# Refining a nanobody against a MarR-family regulator

The target is a bacterial transcriptional regulator of the MarR family.

Target sequence: MPNPSSASNTDEPAPVDLETSAGDSEHEALRLWLRLLTCTNLIEGDIRSRLRQDFAVTLPRFDLMSQLDRHPEGLKMGELSRRMMVTGGNVTGITDQLQQEGLVTREALPTDRRAYLIRLTPAGRAAFSSMARAHEGWIEQLFSGLAETDRRALFRLLGRLKTSLPTS

Starting nanobody, numbered sequentially along the chain: QVQLQESGGGLVQPGGSLRLSCAASGFTFRNYLMNWVRQAPEKGLEWVSAIMAGTGITYYKDSVKGRFTVSRDNAKNTLYLQMNSLKPEDAAQYYCAKYPIEGGLTYLYRGQGTQVTVSS

Modelled complex:
Amino acid sequence: MPNPSSASNTDEPAPVDLETSAGDSEHEALRLWLRLLTCTNLIEGDIRSRLRQDFAVTLPRFDLMSQLDRHPEGLKMGELSRRMMVTGGNVTGITDQLQQEGLVTREALPTDRRAYLIRLTPAGRAAFSSMARAHEGWIEQLFSGLAETDRRALFRLLGRLKTSLPTS
Amino acid sequence: QVQLQESGGGLVQPGGSLRLSCAASGFTFRNYLMNWVRQAPEKGLEWVSAIMAGTGITYYKDSVKGRFTVSRDNAKNTLYLQMNSLKPEDAAQYYCAKYPIEGGLTYLYRGQGTQVTVSS
Repeated sequence: MPNPSSASNTDEPAPVDLETSAGDSEHEALRLWLRLLTCTNLIEGDIRSRLRQDFAVTLPRFDLMSQLDRHPEGLKMGELSRRMMVTGGNVTGITDQLQQEGLVTREALPTDRRAYLIRLTPAGRAAFSSMARAHEGWIEQLFSGLAETDRRALFRLLGRLKTSLPTS
Repeated sequence: QVQLQESGGGLVQPGGSLRLSCAASGFTFRNYLMNWVRQAPEKGLEWVSAIMAGTGITYYKDSVKGRFTVSRDNAKNTLYLQMNSLKPEDAAQYYCAKYPIEGGLTYLYRGQGTQVTVSS
């Protein structure tokens, strides 16, 4: 009759997942934050890669054009810079390049000739619309790993978090 | 002094084809994004297509995509619009156009236009 082995081996420690801990309420908020940050970085990295691959466009350029599309009346340079969703872009340089390409234009304000409104041209709007359609499809694909009910719950919970933050 | 001269318009049946040309002078044509715009009677000016200077990337209004092809010949300072599968709603006066470096969207250089008529 074989005796079961009762000797315990020293197991190598499993990799620590700082984003997940069952029953550990200490640092739970930090782990949630790290998970949000990780998901954000993964999503943004995929979008950057697809924009470069399919359109030869940087994410800051896409973001800048999206802001102008939402504001067909035009934006001043300072307001455009404040509205940008991503950091690290040279807003003035991107605007100058887009103007040279014919995708944006500047219009002097009648009341202040030192201030300009920046607007998409019709060609600029068409270029953005192509990227925006592709981007929407990529976002749908990136979230497809979640069931519809889970996506709705996540959207609701993130909405509550956004409303609770002092600067939102 | 920017000068633009459109030609190649005419009368066609639905489903027919036309090729428009635009001769440009008075500016360095190869350096500018060029546009086609159109105007039907008692309607506003409608943007149709554009082609970029350096890369030659093309853009189209959704309703003409797949039917119209814009092209350019920088050696001849000429812009083209090949229009296939023409529909009655494409009937309009067609203009080639460029925006100025400054002046926003309210200032548009264009020629006299060429008439496209599509009759059933």

All structures and changes in binding described here are computed predictions, not measurements.

## The end of CDR3 and the CDR1 loop

The first mutant, p.Tyr107Lys, is predicted to bind better than the starting nanobody. Neither tyrosine nor lysine holds a steady contact at this CDR3 position, but binder Ile101 gains packing against target Gln99, so the benefit may be indirect. This mutant becomes the parent sequence, the best design so far, on which new mutants are built and judged.

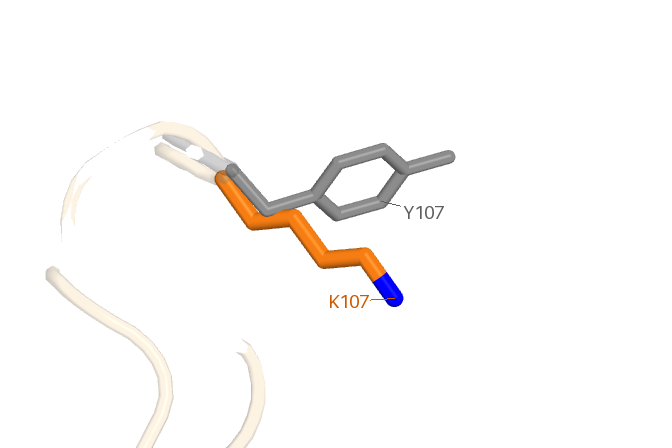
The p.Tyr107Lys site, with the old side chain gray and the new one orange; target residues, blue in close-ups, are too distant to appear here. Each close-up shows one of several predicted models, with close polar atoms joined by dashes; the description keeps to bonds found in a majority of the models.

In the modelled complex, p.Leu108Phe is a strongly affinity-reducing change. Binder Leu108, in CDR3, has no lasting contact with the target, yet with phenylalanine the nanobody cannot be placed reliably. The contacts do not explain this, and leucine stays.

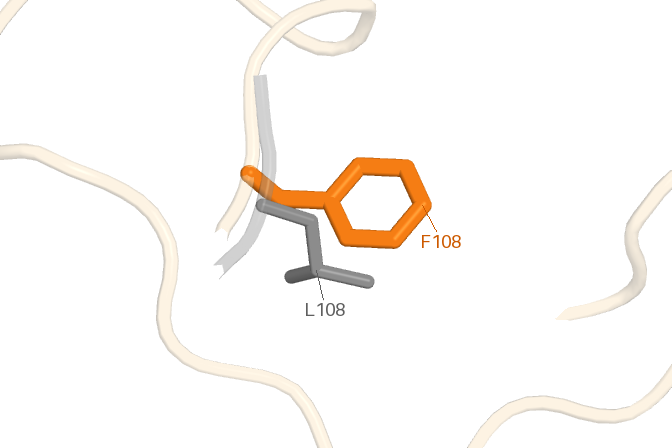
The p.Leu108Phe site, with no target residue near enough to draw.

My read on p.Asn31Tyr is a large predicted loss in affinity. Binder Asn31, in CDR1, also lacks a steady partner, so no lost contact explains why the mutant's binding mode becomes uncertain. The replacement is dropped.

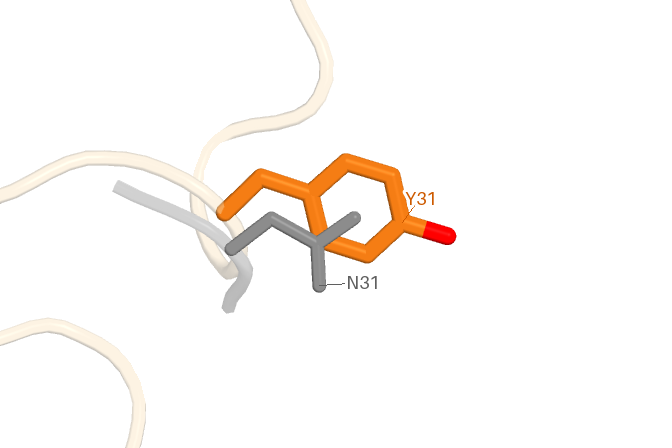
The p.Asn31Tyr site, with no target residue in range.

Once p.Arg30Tyr/p.Lys107Tyr is made, the binder is expected to grip far more loosely than the parent sequence does. Neither position engages the target beforehand, and the mutant has no dependable placement. Reverting binder position 107 gives up the earlier gain, but the size of the loss suggests that the CDR1 replacement hurts too. Neither is kept.

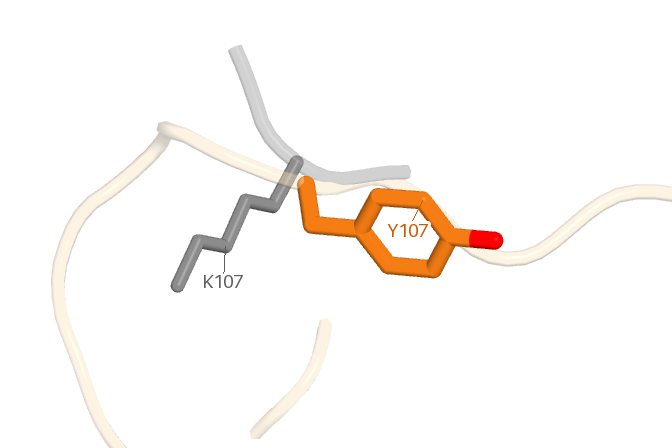
The p.Lys107Tyr replacement laid onto the parent's pose, with no target residue nearby.

## The middle of CDR3

The mutant p.Ile101Phe/p.Leu105Ser appears highly detrimental to predicted binding. In the parent sequence, binder Ile101 packs against target Gln99 and hydrogen-bonds through its backbone to target Gln99 and Thr105. Binder Leu105 rests on target Thr105, Arg119 and Thr121. The mutant gives no trustworthy complex and is discarded. Serine may be too small to cover that surface, or phenylalanine too bulky for its site, but the effects cannot be separated.

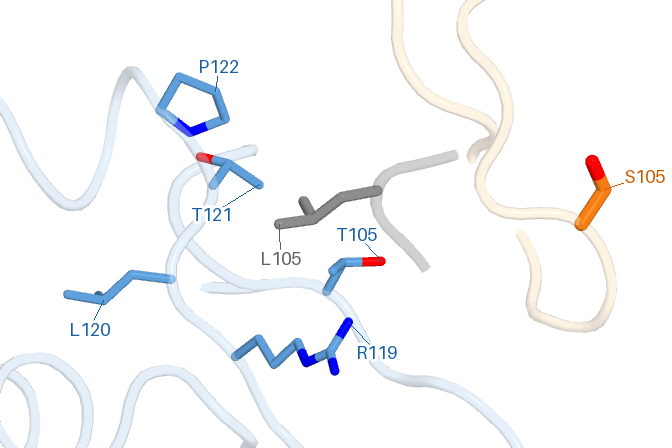
The p.Leu105Ser replacement laid onto the parent's pose, beside target Thr105, Arg119, Leu120, Thr121 and Pro122.

There is reason to expect that p.Ile101Thr/p.Gly104Asn makes binding much weaker. Binder Gly104 forms a backbone-to-backbone hydrogen bond with Arg106 in a target strand, and the mutant finds no settled pose. Glycine allows backbone shapes that most residues resist, so asparagine may disturb this pairing, although the accompanying threonine could contribute. Both are dropped.

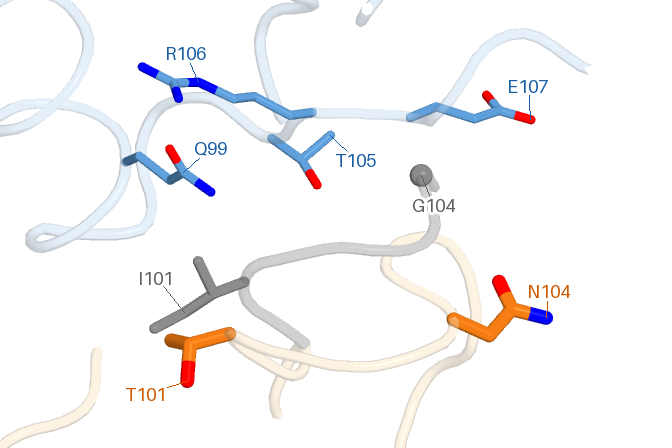
The p.Ile101Thr/p.Gly104Asn mutant laid onto the parent's pose, with target Gln99, Thr105, Arg106 and Glu107.

## CDR1 and CDR2

Against the parent sequence, p.Tyr32His/p.Gly54Lys is predicted to bind better. These CDR1 and CDR2 positions make no steady target contact before or after. Altered loop shape or added positive charge might help, but neither replacement can be credited alone. Both join the parent sequence.

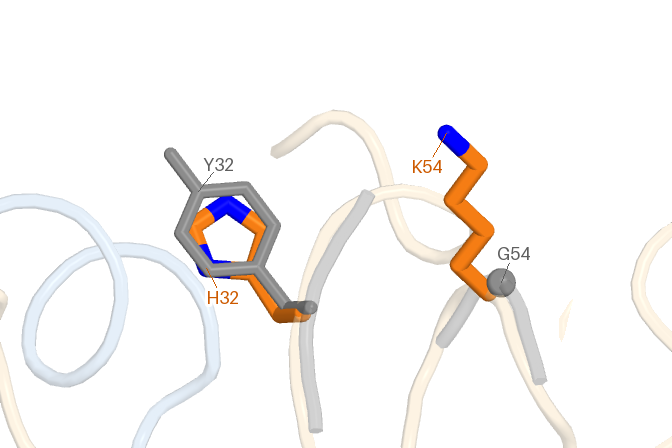
The p.Tyr32His/p.Gly54Lys sites, with no target residue close enough to show.

For the computed complex, p.Gly56Asn is an affinity-neutral change. Neither residue engages the target from this CDR2 position, so the added amide presumably has nothing to bond with across the interface. Glycine stays.

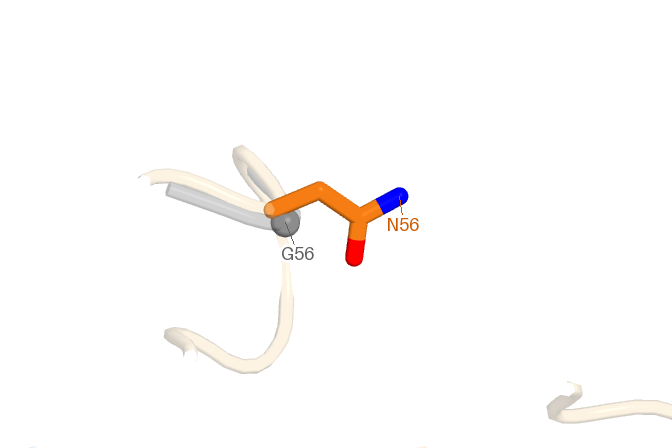
The p.Gly56Asn site, with no target residue in range.

The prediction for p.Thr28Ile reads as probably no real difference in affinity. This CDR1 side chain becomes more hydrophobic but still finds no target surface to cover. It is not carried forward.

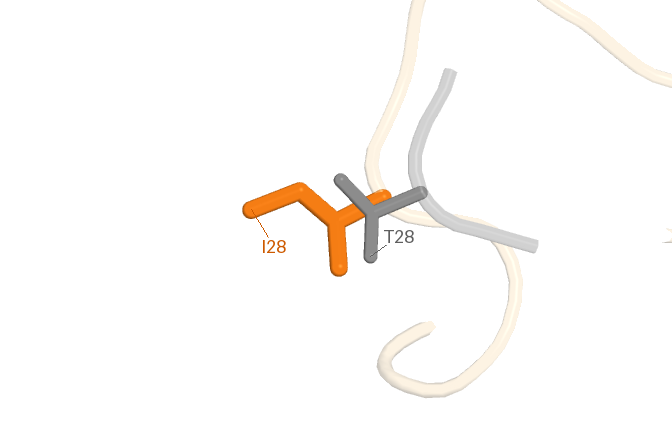
The p.Thr28Ile site, with no target residue nearby.

## Along CDR3 and the base of CDR2

Once p.Leu108Phe is made again, now alongside His32 and Lys54, the binder is expected to hold the target more loosely than the parent sequence does. This time the complex keeps a pose, with no steady target contact from either side chain. Two losses in different backgrounds suggest that leucine better supports the nanobody's own structure, and it stays.

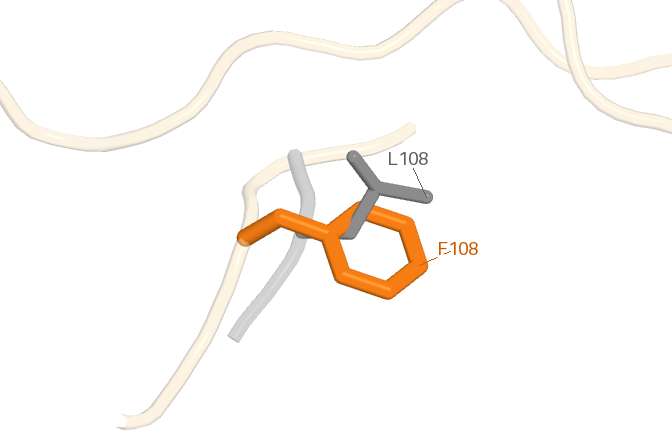
The p.Leu108Phe site in the updated parent sequence, with no target residue near enough to draw.

In the prediction, p.Tyr99Phe/p.Gly104Ala appears very damaging to binding. Beforehand, binder Tyr99 lies against target Pro122, and the backbone of binder Gly104 hydrogen-bonds to target Thr105 and Arg106. Afterward, the binding geometry is unresolved. The lost hydroxyl or the added methyl group could be responsible, and both replacements are rejected.

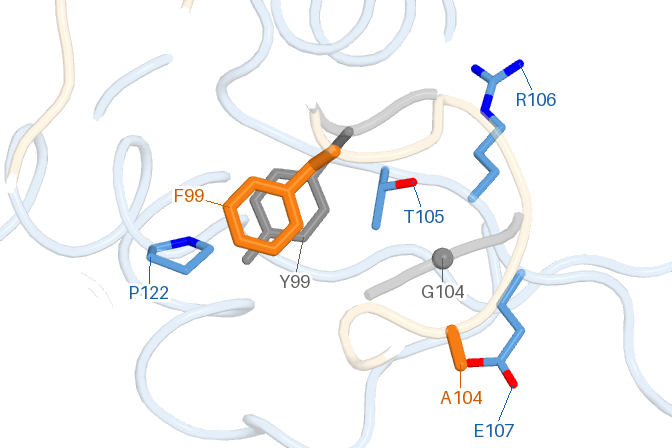
The p.Tyr99Phe/p.Gly104Ala sites, with target Thr105, Arg106, Glu107 and Pro122.

We can expect p.Ala50Asp/p.Glu102Lys to weaken binding greatly. Binder Ala50, in CDR2, grazes target Ala123, while binder Glu102, in CDR3, just reaches target Gln99 and Arg106. The mutant cannot be positioned with confidence and is set aside. Aspartate may bring charge against a nonpolar patch, and lysine may repel target Arg106, but neither is tested alone.

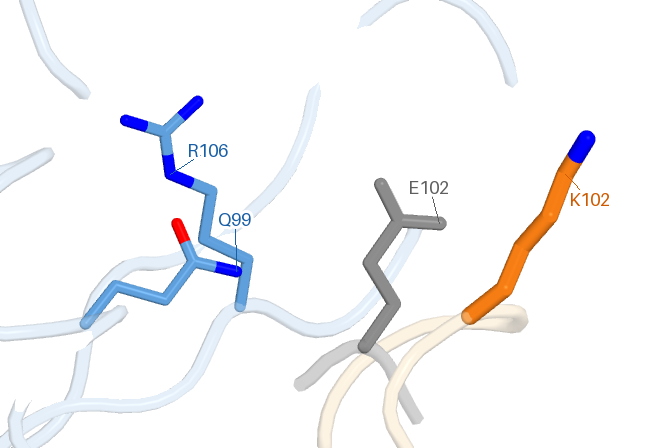
The p.Glu102Lys replacement laid onto the parent's pose, near target Gln99 and Arg106.

Compared with the parent sequence, p.Pro100Ser comes out better in predicted binding. Binder Pro100 only brushes target Thr105, and serine makes no steady contact, but the pose shifts. Binder Met52 moves from target Glu101 to Leu103, and binder Tyr99 from target Pro122 to Thr105. Binder Ile101 gains packing against target Gln100, while binder Leu33 leaves target Gly102.

Proline's ring restricts the backbone, so removing it plausibly lets CDR3 settle into a better fit. Ser100 enters the parent sequence.

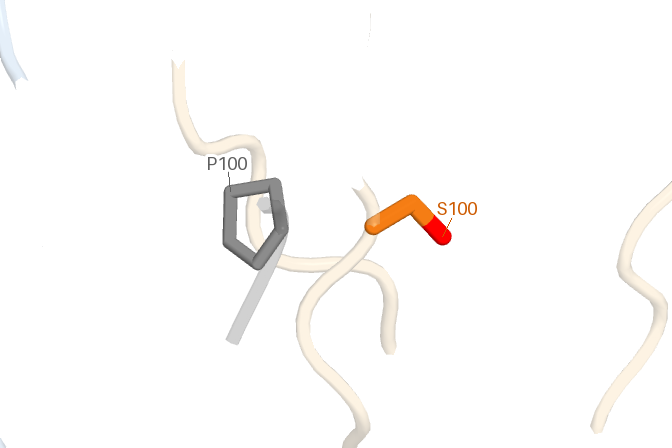
The p.Pro100Ser site, with no target residue close enough to show.

## Around target Gln99 and the neighboring loop and strand

In the modelled complex, p.Ile101Thr leaves affinity about unchanged. Binder Ile101 packs against Gln99 and Gln100 on a target helix, whereas threonine hydrogen-bonds to that Gln99. The polar bond seems to offset the lost packing. Isoleucine is retained.

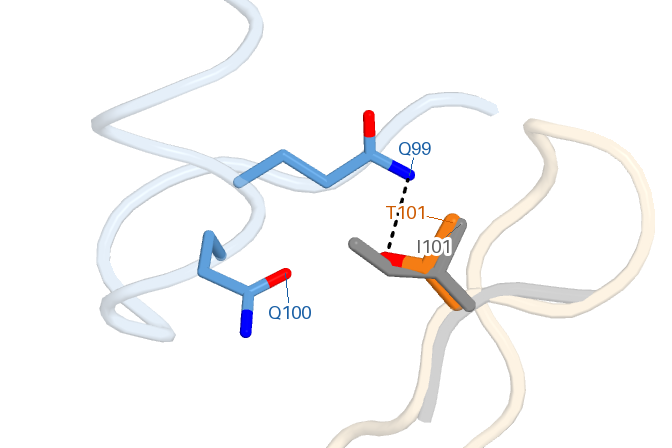
The p.Ile101Thr site, with target Gln99 and Gln100.

I read p.Thr106Asp as a steep fall in predicted affinity. In the current pose, binder Thr106 hydrogen-bonds to target Gln99 and packs against target Thr105. It also bonds to the backbone of target Arg106 through both its own backbone and its side chain. With aspartate, no reliable complex emerges. A charged carboxylate can neither donate a hydrogen bond as the hydroxyl does nor pack like the methyl group, which likely explains the loss. Threonine stays.

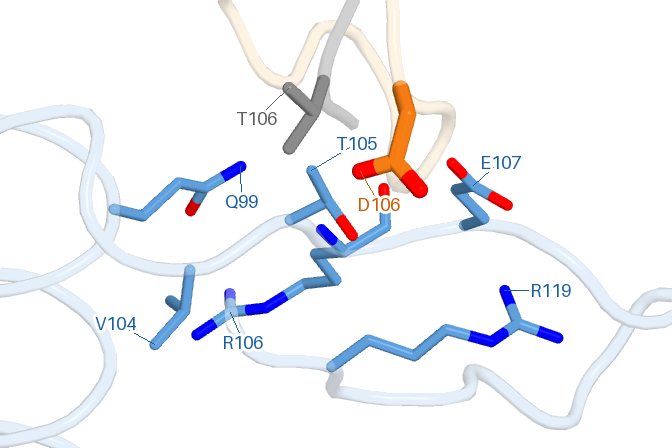
The p.Thr106Asp replacement laid onto the parent's pose, among target Gln99, Val104, Thr105, Arg106, Glu107 and Arg119.

With p.Gly104Ser in place, the binder is predicted to grip about as tightly as the parent sequence. Since the pose shifted, the backbone of binder Gly104 bonds to target Gln99. Serine preserves that bond and adds one to target Tyr116, which may merely replace a bond to water. It is not adopted.

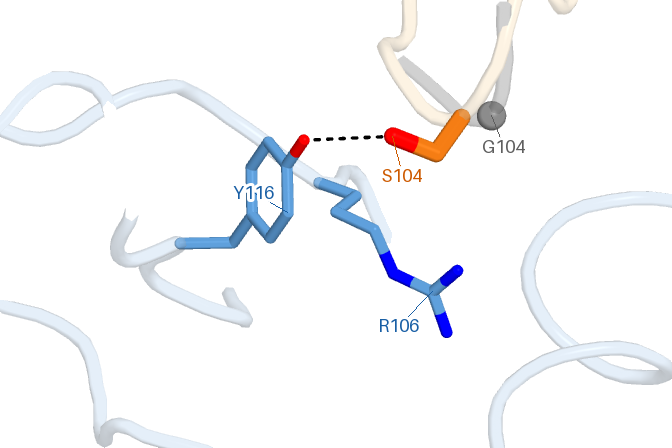
The p.Gly104Ser site, with target Arg106 and Tyr116.

The mutant p.Leu33Gln/p.Ile101Thr appears inconsequential for predicted binding. In CDR1, binder Leu33 sits against target Ala123, whereas glutamine packs against target Gly102 and hydrogen-bonds to its backbone. Binder Thr101 only skims target Gln99, giving up isoleucine's packing, and binder Met52 regains target Glu101. The gains and losses may cancel, and the parent sequence stands.

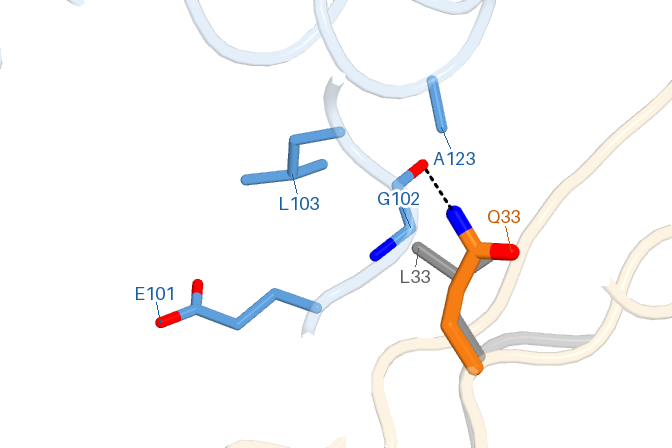
The p.Leu33Gln site, with target Glu101, Gly102, Leu103 and Ala123.

## The whole interface

The best design carries p.Tyr32His/p.Gly54Lys/p.Pro100Ser/p.Tyr107Lys. It is predicted to bind far better than the starting nanobody, with a confidently modelled interface.

Final sequence: QVQLQESGGGLVQPGGSLRLSCAASGFTFRNHLMNWVRQAPEKGLEWVSAIMAKTGITYYKDSVKGRFTVSRDNAKNTLYLQMNSLKPEDAAQYYCAKYSIEGGLTKLYRGQGTQVTVSS

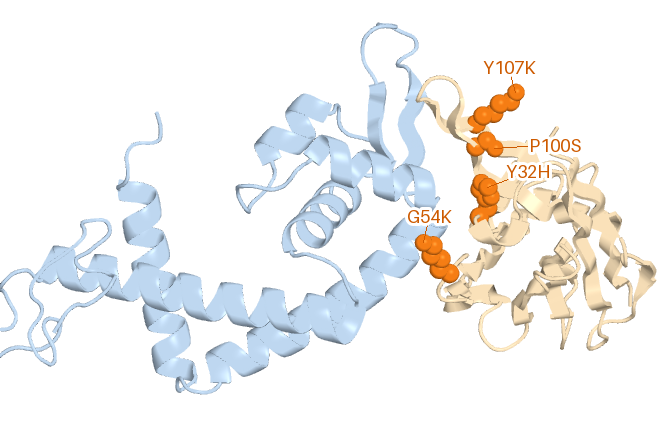
The final complex, with the target pale blue, the binder pale orange and the side chains that differ from the start as orange spheres.

The predictions favor hydrophobic and aromatic side chains against the target helix bearing Pro122, Ala123, Ala126 and Ala127. Binder Leu33, Trp47 and Tyr59 cover this patch, while binder Met52 meets target Leu103.

In CDR3, they favor threonine at binder position 106, bonded to target Gln99 and the backbone of target Arg106. Larger side chains supply the surrounding packing: binder Tyr99 on target Thr105 and Thr121, and binder Leu105 on target Arg106, Glu107, Ala108 and Tyr116. In this pose, binder position 101 accepts isoleucine or threonine, and position 104 glycine or serine, though the extra hydrogen bonds bring no predicted gain.

The predictions disfavor binder Asp106, Phe108 and Tyr31. Tyr30, Asp50, Phe99, Phe101, Lys102, Asn104, Ala104 and Ser105 in the binder also warrant caution, although each appears only in a double mutant. None of the retained replacements contacts the target steadily, so the predictions favor preserving the contacting side chains while exploring the loop positions that may orient them.